The target was a bacterial molybdenum-pterin binding domain-containing protein.

Target sequence: MKISARNQFPGKIKFIRTGAVNDEIVISISPDQDIVAIITESSTQNLRLTEGAEVFALIKASSIVMATDVDGLVFSARNQLTGTITEVSKGAVNSEVVMDAGNNVKISAVVTNTSFDNLGLATGVKATAIFKASSVIVAAKA

Starting minibinder sequence: SLAEQEALLENNISMGQDILAGLRQQKADETSAMRRRGVRELIRMMMRALREMQADLAEVRRRAAQ

Computed backbone of the complex, before any changes:
């Protein structure tokens, strides 16, 4: 669990797309970067989430998939942020990486050592962080 | 479907509990009083989100049993 809470992105709800049982919450975390969350309609109502609300988007580092050499590719996962690796820490089984996506947005990921090696992750490498909207937790003030 | 809502809530509760544990560790390790206050507030927000998800899950399970 040592980095499970590192992805804490303050943001503002840009809009909410209401679905039959789930809502899609689009959160602006910087001038040109959004994070998409999918939560139940009940959670939207109980947390009183509305457009303009200030929230945090929280994502486990282990829920983030790192990719390289993705120019021209389109991914089905709703969240994709591209940047440059600025920190790496290789552990016994897993490696931690930090990517700078610009605008003071830093993304922490935990990947297997096999993936770390196969992707060639190192400081200065361009990478893309990919994660599902269903892996985003939205937290709001009461 | 109720099954899809249950799966989403179960996964999000699990992820939220892991995130909360990490936030508590972050608070314990933080030496700046200002940053520690910020982490405490985020812990309260996360605990509220977890309470609401747990209540939702209980209701979804109740409906699914009918």
């Amino acid at each position: 669990m040592k980095i499970s809470a590192r992805n804490q992105f303050p943001g503002k709800i840009k809009f909410i797309r209401t679905g039959a049982v789930n809502d899609e919450i689009v959160i602006s975390i910087s001038p040109d970067q959004d994070i998409v969350a999918i939560i139940t309609e009940s959670s939207t109502q109980n947390l009183r989430l509305t457009e303009g609300a200030e929230v945090f988007a929280l994502i486990k580092a282990s829920s983030i998939v790192m990719a390289t050499d993705v120019d021209g590719l389109v991914f089905s996962a709703r969240n994709q942020l591209t940047g440059t690796i600025t920190e790496v820490s290789k552990g016994a089984v897993n490696s931690e990486v930090v990517m700078d996506a610009g605008n003071n947005v830093k993304i922490s990921a935990v990947v297997t050592n096999t993936s770390f090696d196969n992707l060639g992750l190192a400081t200065g490498v361009k990478a893309t962080a990919i994660f599902k909207a269903s892996s985003v937790i939205v937290a709001a003030k009461a | 479907s109720l099954a899809e809502q249950e799966a989403l809530l179960e996964n999000n509760i699990s992820m939220g509990q892991d995130i909360l544990a990490g936030l508590r560790q972050q608070k314990a390790d933080e030496t700046s009083a200002m940053r520690r206050r910020g982490v405490r507030e985020l812990i309260r927000m996360m605990m509220r989100a977890l309470r609401e998800m747990q209540a939702d899950l209980a209701e979804v399970r109740r409906r699914a049993a009918q």

All structures and outcomes were computed rather than measured, with each effect drawn from a comparison of predicted interfaces.

## Mutant 1

The starting binder served as the first parent, meaning the best design so far. Its Leu9, in helix 1, rested on target Thr40. With p.Leu9Phe, the predicted association deteriorated. No reliable pose emerged to explain why.

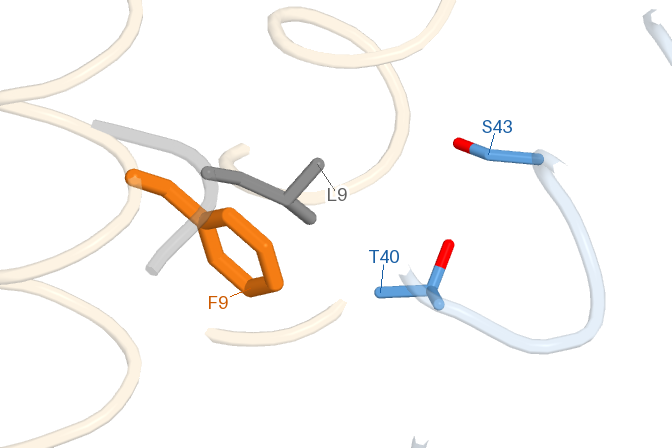
The p.Leu9Phe edit (old side chain gray, new orange) with target Thr40 and Ser43 (blue). Here and below, any dashes link polar atoms that lie close in one sampled model; the text follows the consensus of the predictions, so the two can differ.

## Mutant 2

The edits p.Leu9Trp and p.Asp18Gln replaced that same leucine and an aspartate salt-bridged to target Lys60. Modelled binding diminished. The pose was uncertain, but a bulky ring at position 9, the lost charge, or both may have contributed.

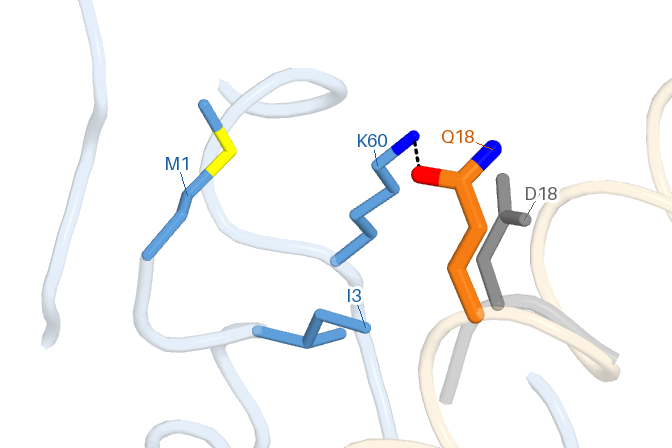
The p.Asp18Gln edit with target Met1, Ile3 and Lys60.

## Mutant 3

In helix 2, binder Met46 lay against target Ile137. Here p.Met46Leu strongly favored predicted binding, and this mutant became the parent. Leu46 met target Leu58, while binder Gln26 and Ala49 gained contacts with target Arg6 and Leu47, respectively. The shorter, branched side chain probably seated the helix better on this hydrophobic surface.

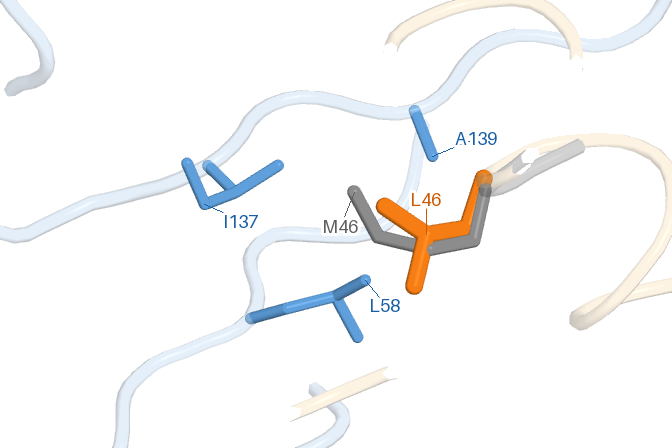
The p.Met46Leu edit with target Leu58, Ile137 and Ala139.

## Mutant 4

Binder Gln5, early in helix 1, touched target Val21. The p.Gln5Phe change hurt modelled binding badly. Phe5 kept that contact and added target Thr40, but binder Leu8, Asn12 and Gln26 lost target Ile39, Ile137 and Arg6, respectively. Accommodating the ring may have shifted the whole helix.

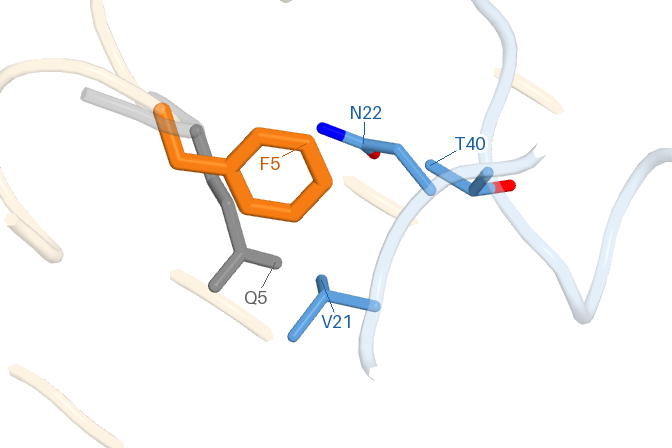
The p.Gln5Phe edit with target Val21, Asn22 and Thr40, the parent overlaid on the new pose.

## Mutant 5

Binder Asp18 paired with target Lys60, and binder Ala49 sat against target Leu47. Together, p.Asp18Leu and p.Ala49Met were predicted to be highly detrimental. The binder could not be placed reliably, so a lost salt bridge and crowding at position 49 remained only possible causes.

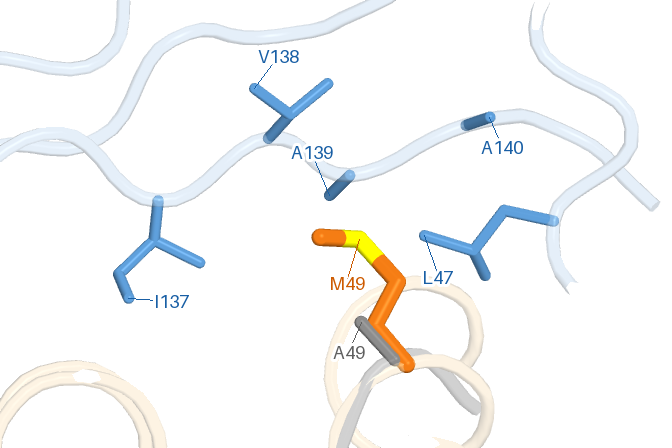
The p.Ala49Met edit, laid onto the parent's pose, with target Leu47 and Ile137 to Ala140.

## Mutant 6

Binder Gln26 touched target Arg6 and hydrogen-bonded to target Gln8, while binder Asp56 hydrogen-bonded to target Ser42, Ser43 and Asn46. Combining p.Gln26Trp with p.Asp56His sharply lowered predicted affinity. Trp26 met target Met1 instead, and His56 bonded to target Thr40 and leaned on Ser42. Losing either set of original hydrogen bonds could have been responsible.

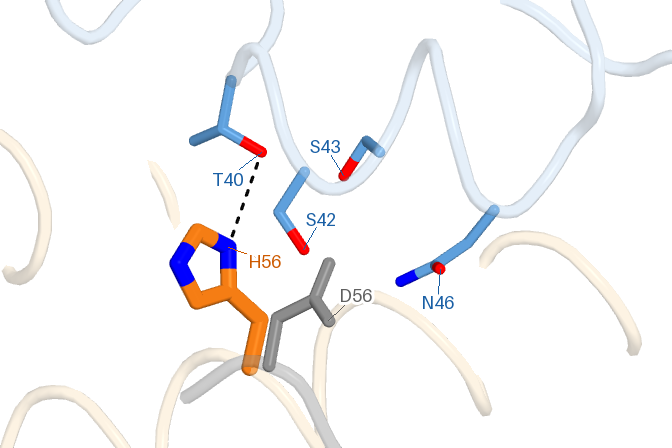
The p.Asp56His edit with target Thr40, Ser42, Ser43 and Asn46.

## Mutant 7

The edit p.Asp56Pro replaced only that hydrogen-bonding aspartate. The modelled association weakened. Pro56 touched target Ser42 but made none of the former hydrogen bonds. As with histidine, losing the carboxylate's network probably mattered, and proline may also have strained helix 2.

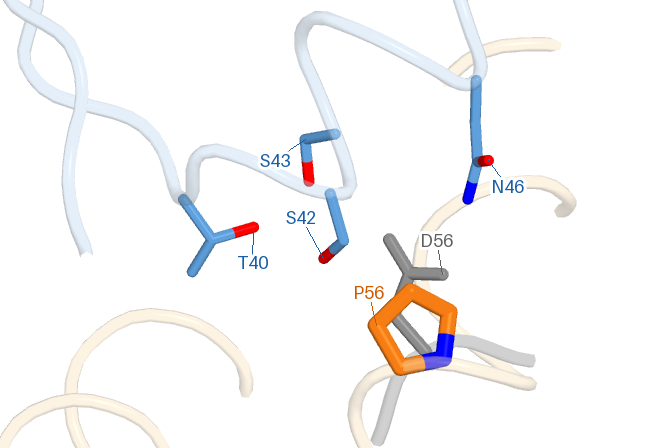
The p.Asp56Pro edit with target Thr40, Ser42, Ser43 and Asn46.

## Mutant 8

Mutant p.Ala49Leu enlarged the alanine lying against target Leu47. Predicted binding fell steeply. Leu49 still reached that leucine, but binder Arg48 lost contact with it. The space probably suited only a small side chain, consistent with the earlier methionine mutant.

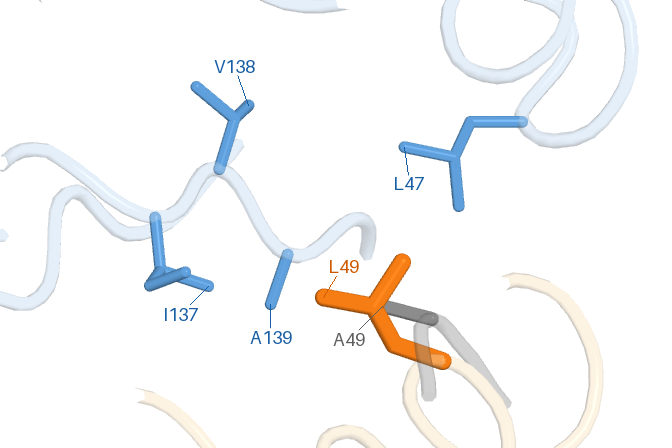
The p.Ala49Leu edit with target Leu47, Ile137, Val138 and Ala139.

## Mutant 9

Binder Gly16, in helix 1, only grazed target Ile137. At this position, p.Gly16Met strongly disfavored computed binding. No dependable pose resulted, though glycine may have allowed a close approach that methionine blocked.

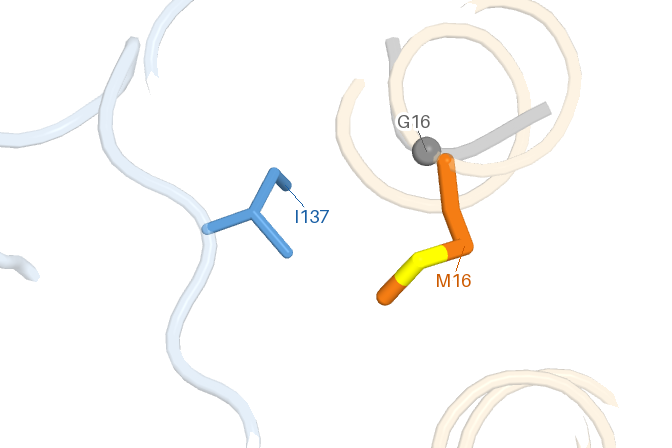
The p.Gly16Met edit with target Ile137.

## Mutant 10

Binder Met15 contacted target Lys60, Ser135 and Ile137, and binder Glu52 contacted target Asn46. The paired edits p.Met15Asp and p.Glu52Val helped predicted binding, and both entered the parent. Asp15 gave target Lys60 a second salt bridge, while Val52 touched target Asn46 and Leu47, the latter no longer contacting binder Ala49. Charge pairing, hydrophobic packing or both could have explained the gain.

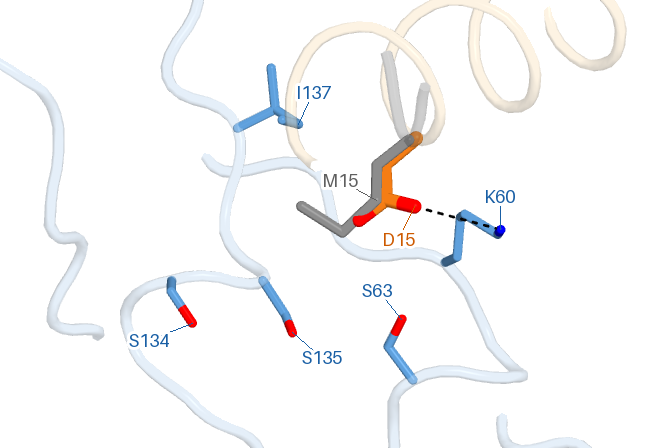
The p.Met15Asp edit with target Lys60, Ser135 and Ile137.

## Mutant 11

Binder Met53, in helix 2, scarcely reached target Ser43. The edit p.Met53Phe was predicted to be beneficial and was carried forward. Phe53 settled against target Ser43 and Leu47, probably covering them better with its rigid ring. Binder Asn11 also gained a hydrogen bond to the target Ser134 backbone, although binder Asp56 lost its bond to target Ser42.

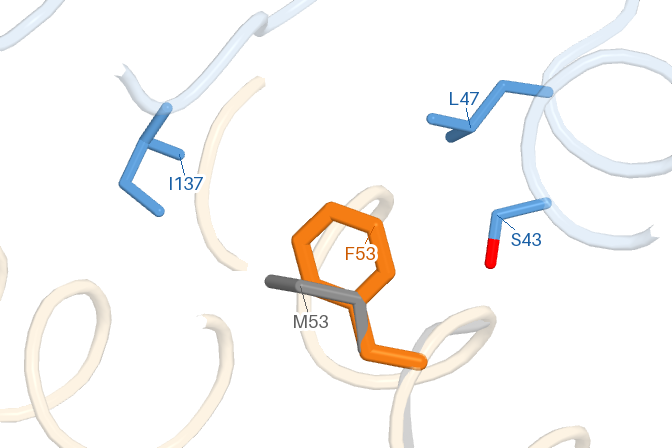
The p.Met53Phe edit with target Ser43, Leu47 and Ile137.

## Mutant 12

Binder Leu46 rested on target Leu58. Mutant p.Leu46Gln was computed to lower affinity. Gln46 merely brushed target Leu58, Ile137 and Ala139, suggesting that a polar amide suited this nonpolar patch poorly.

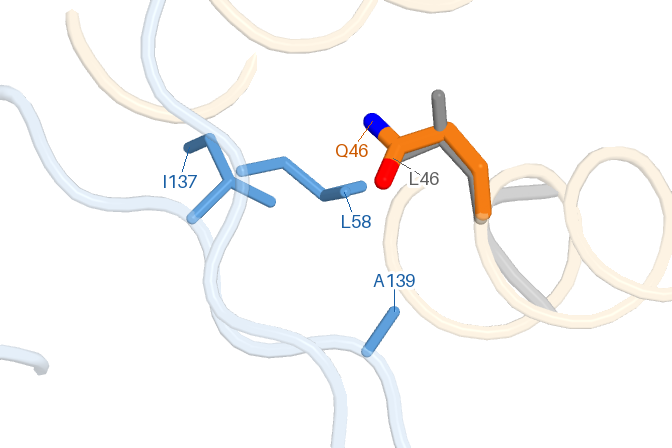
The p.Leu46Gln edit with target Leu58, Ile137 and Ala139.

## Mutant 13

Binder Gln5 now touched target Val21 and Thr40, and binder Val52 touched target Asn46 and Leu47. With p.Gln5Glu and p.Val52Ile, the predicted association seemed to hold, and the parent was retained. Both new residues kept the same partners, probably because their shapes changed little.

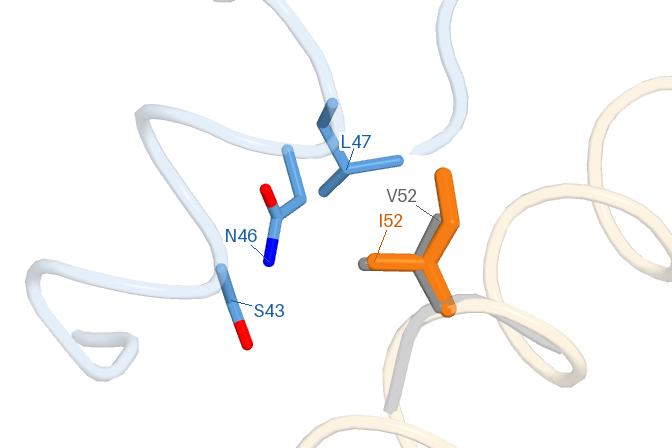
The p.Val52Ile edit with target Ser43, Asn46 and Leu47.

## Mutant 14

Mutant p.Asn12Leu replaced a helix 1 residue adjoining target Ile137. Modelled binding was roughly preserved, and the edit was not adopted. Leu12 added target Ile39, but binder Asp15 lost target Ile137, so gains and losses may have cancelled.

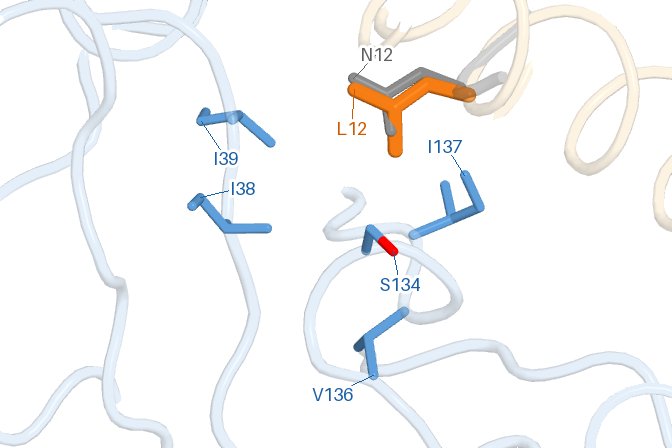
The p.Asn12Leu edit with target Ile38, Ile39, Ser134, Val136 and Ile137.

## Mutant 15

Binder Glu4 made only glancing contact with target Val21. The edit p.Glu4Pro had an essentially neutral influence on predicted binding and was not kept. Pro4 had no stable target contact, and was probably tolerated because the first turn of a helix accepts proline readily.

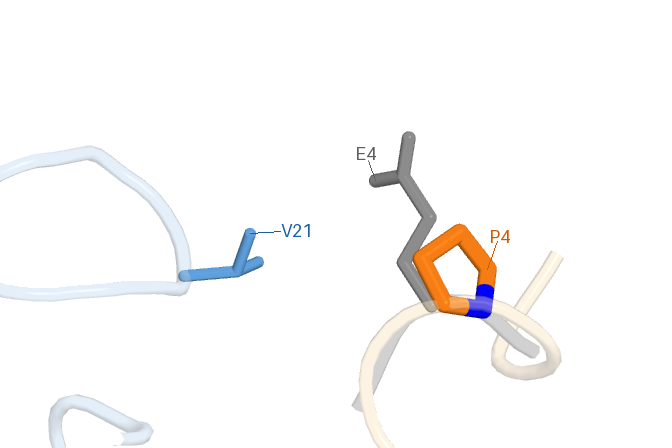
The p.Glu4Pro edit with target Val21.

## Mutant 16

Next, p.Val52Ile alone replaced the valine beside target Asn46 and Leu47. The change was about neutral for computed binding, so valine stayed. Ile52 touched the same residues, its extra carbon apparently adding little.

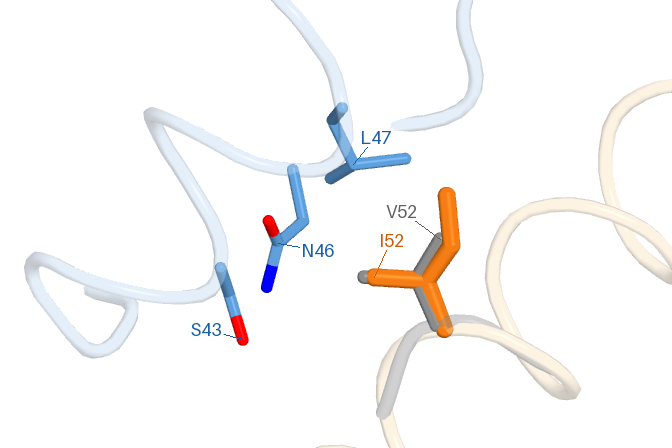
The lone p.Val52Ile edit with target Ser43, Asn46 and Leu47.

## Mutant 17

Binder Asn11 hydrogen-bonded to the backbone of target Ser134. Applied here, p.Asn11Asp was predicted to be roughly neutral, leaving the parent unchanged. Asp11 made no persistent target contact, which suggested that the bond had contributed little.

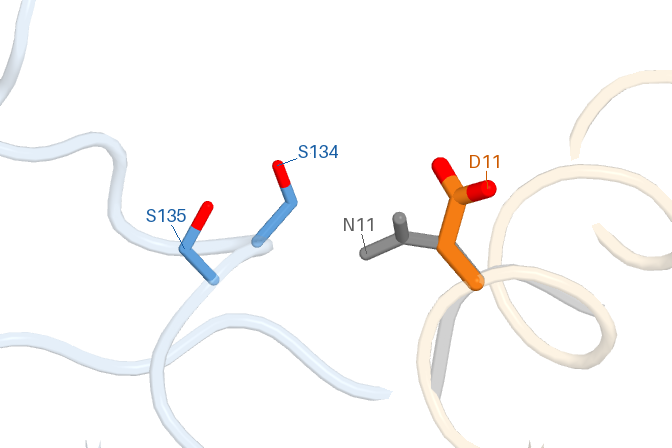
The p.Asn11Asp edit with target Ser134 and Ser135.

## Mutant 18

Binder Leu23, in helix 1, just skimmed target Gln8. Mutant p.Leu23Phe was modelled as affinity-lowering. Phe23 pressed against target Gln8 and Leu58, but binder Gln26 lost target Arg6 and binder Leu42 lost target Leu58. The ring seemed to gain contacts at its neighbors' expense.

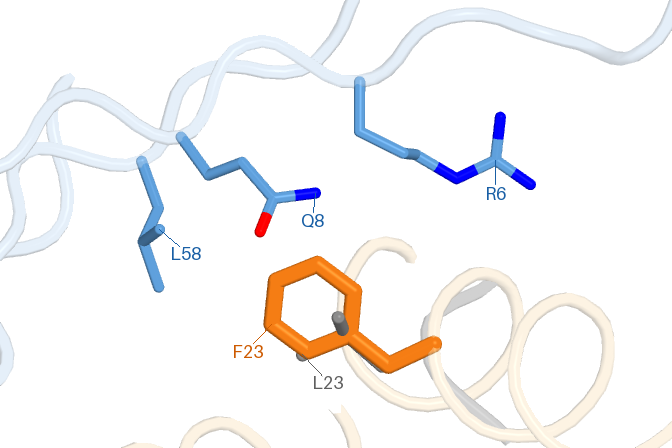
The p.Leu23Phe edit with target Arg6, Gln8 and Leu58.

## Mutant 19

Binder Leu9 lay on target Thr40, and binder Leu42 on target Gln8, Phe56 and Leu58. With p.Leu9Ile and p.Leu42Tyr, the predicted association deteriorated greatly. Ile9 kept its partner, but Tyr42 lacked the target Leu58 contact, and binder Met45 lost target Ala139 and Ala140. Tyrosine may have displaced helix 2, although neither edit was tested alone.

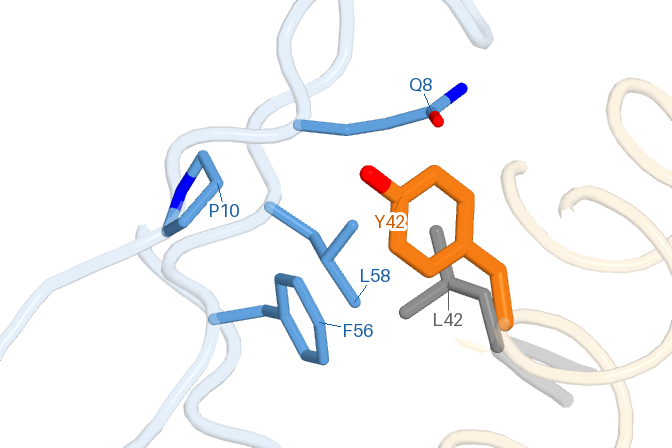
The p.Leu42Tyr edit with target Gln8, Pro10, Phe56 and Leu58.

## The final design and what the predictions favored

Mutant 11 was the best design overall. It carried p.Met15Asp, p.Met46Leu, p.Glu52Val and p.Met53Phe, and was predicted to bind far better than the start.

Final sequence: SLAEQEALLENNISDGQDILAGLRQQKADETSAMRRRGVRELIRMLMRALRVFQADLAEVRRRAAQ

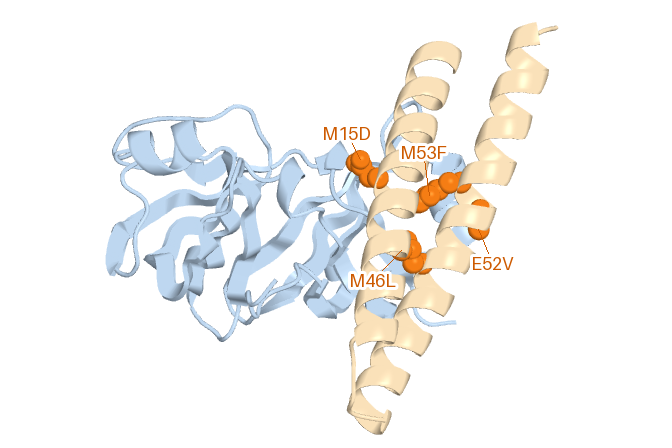
The final complex, with the target pale blue, the binder pale orange and side chains that differ from the start as orange spheres.

The predictions favored a closely fitted hydrophobic core, with binder Ile19, Leu42, Met45 and Leu46 covering the target strands around Phe56, Leu58, Ile137 and Ala139. Leucine was preferred to methionine or glutamine at position 46, and phenylalanine to methionine at 53. Either valine or isoleucine served at 52, beside target Leu47.

Around this core, the favored binder offered target Lys60 two carboxylates, Asp15 and Asp18. It also kept hydrogen bonds from Gln26 to target Gln8 and from Asp56 to target Ser43 and Asn46. Binder positions 4, 11 and 12 tolerated the edits tried.

The predictions argued against enlarging binder Gly16 or Ala49, replacing Asp56, or placing aromatic rings at positions 5, 9, 23 and possibly 42. Added bulk was favored only where it appeared to fit without dislodging the neighboring packing.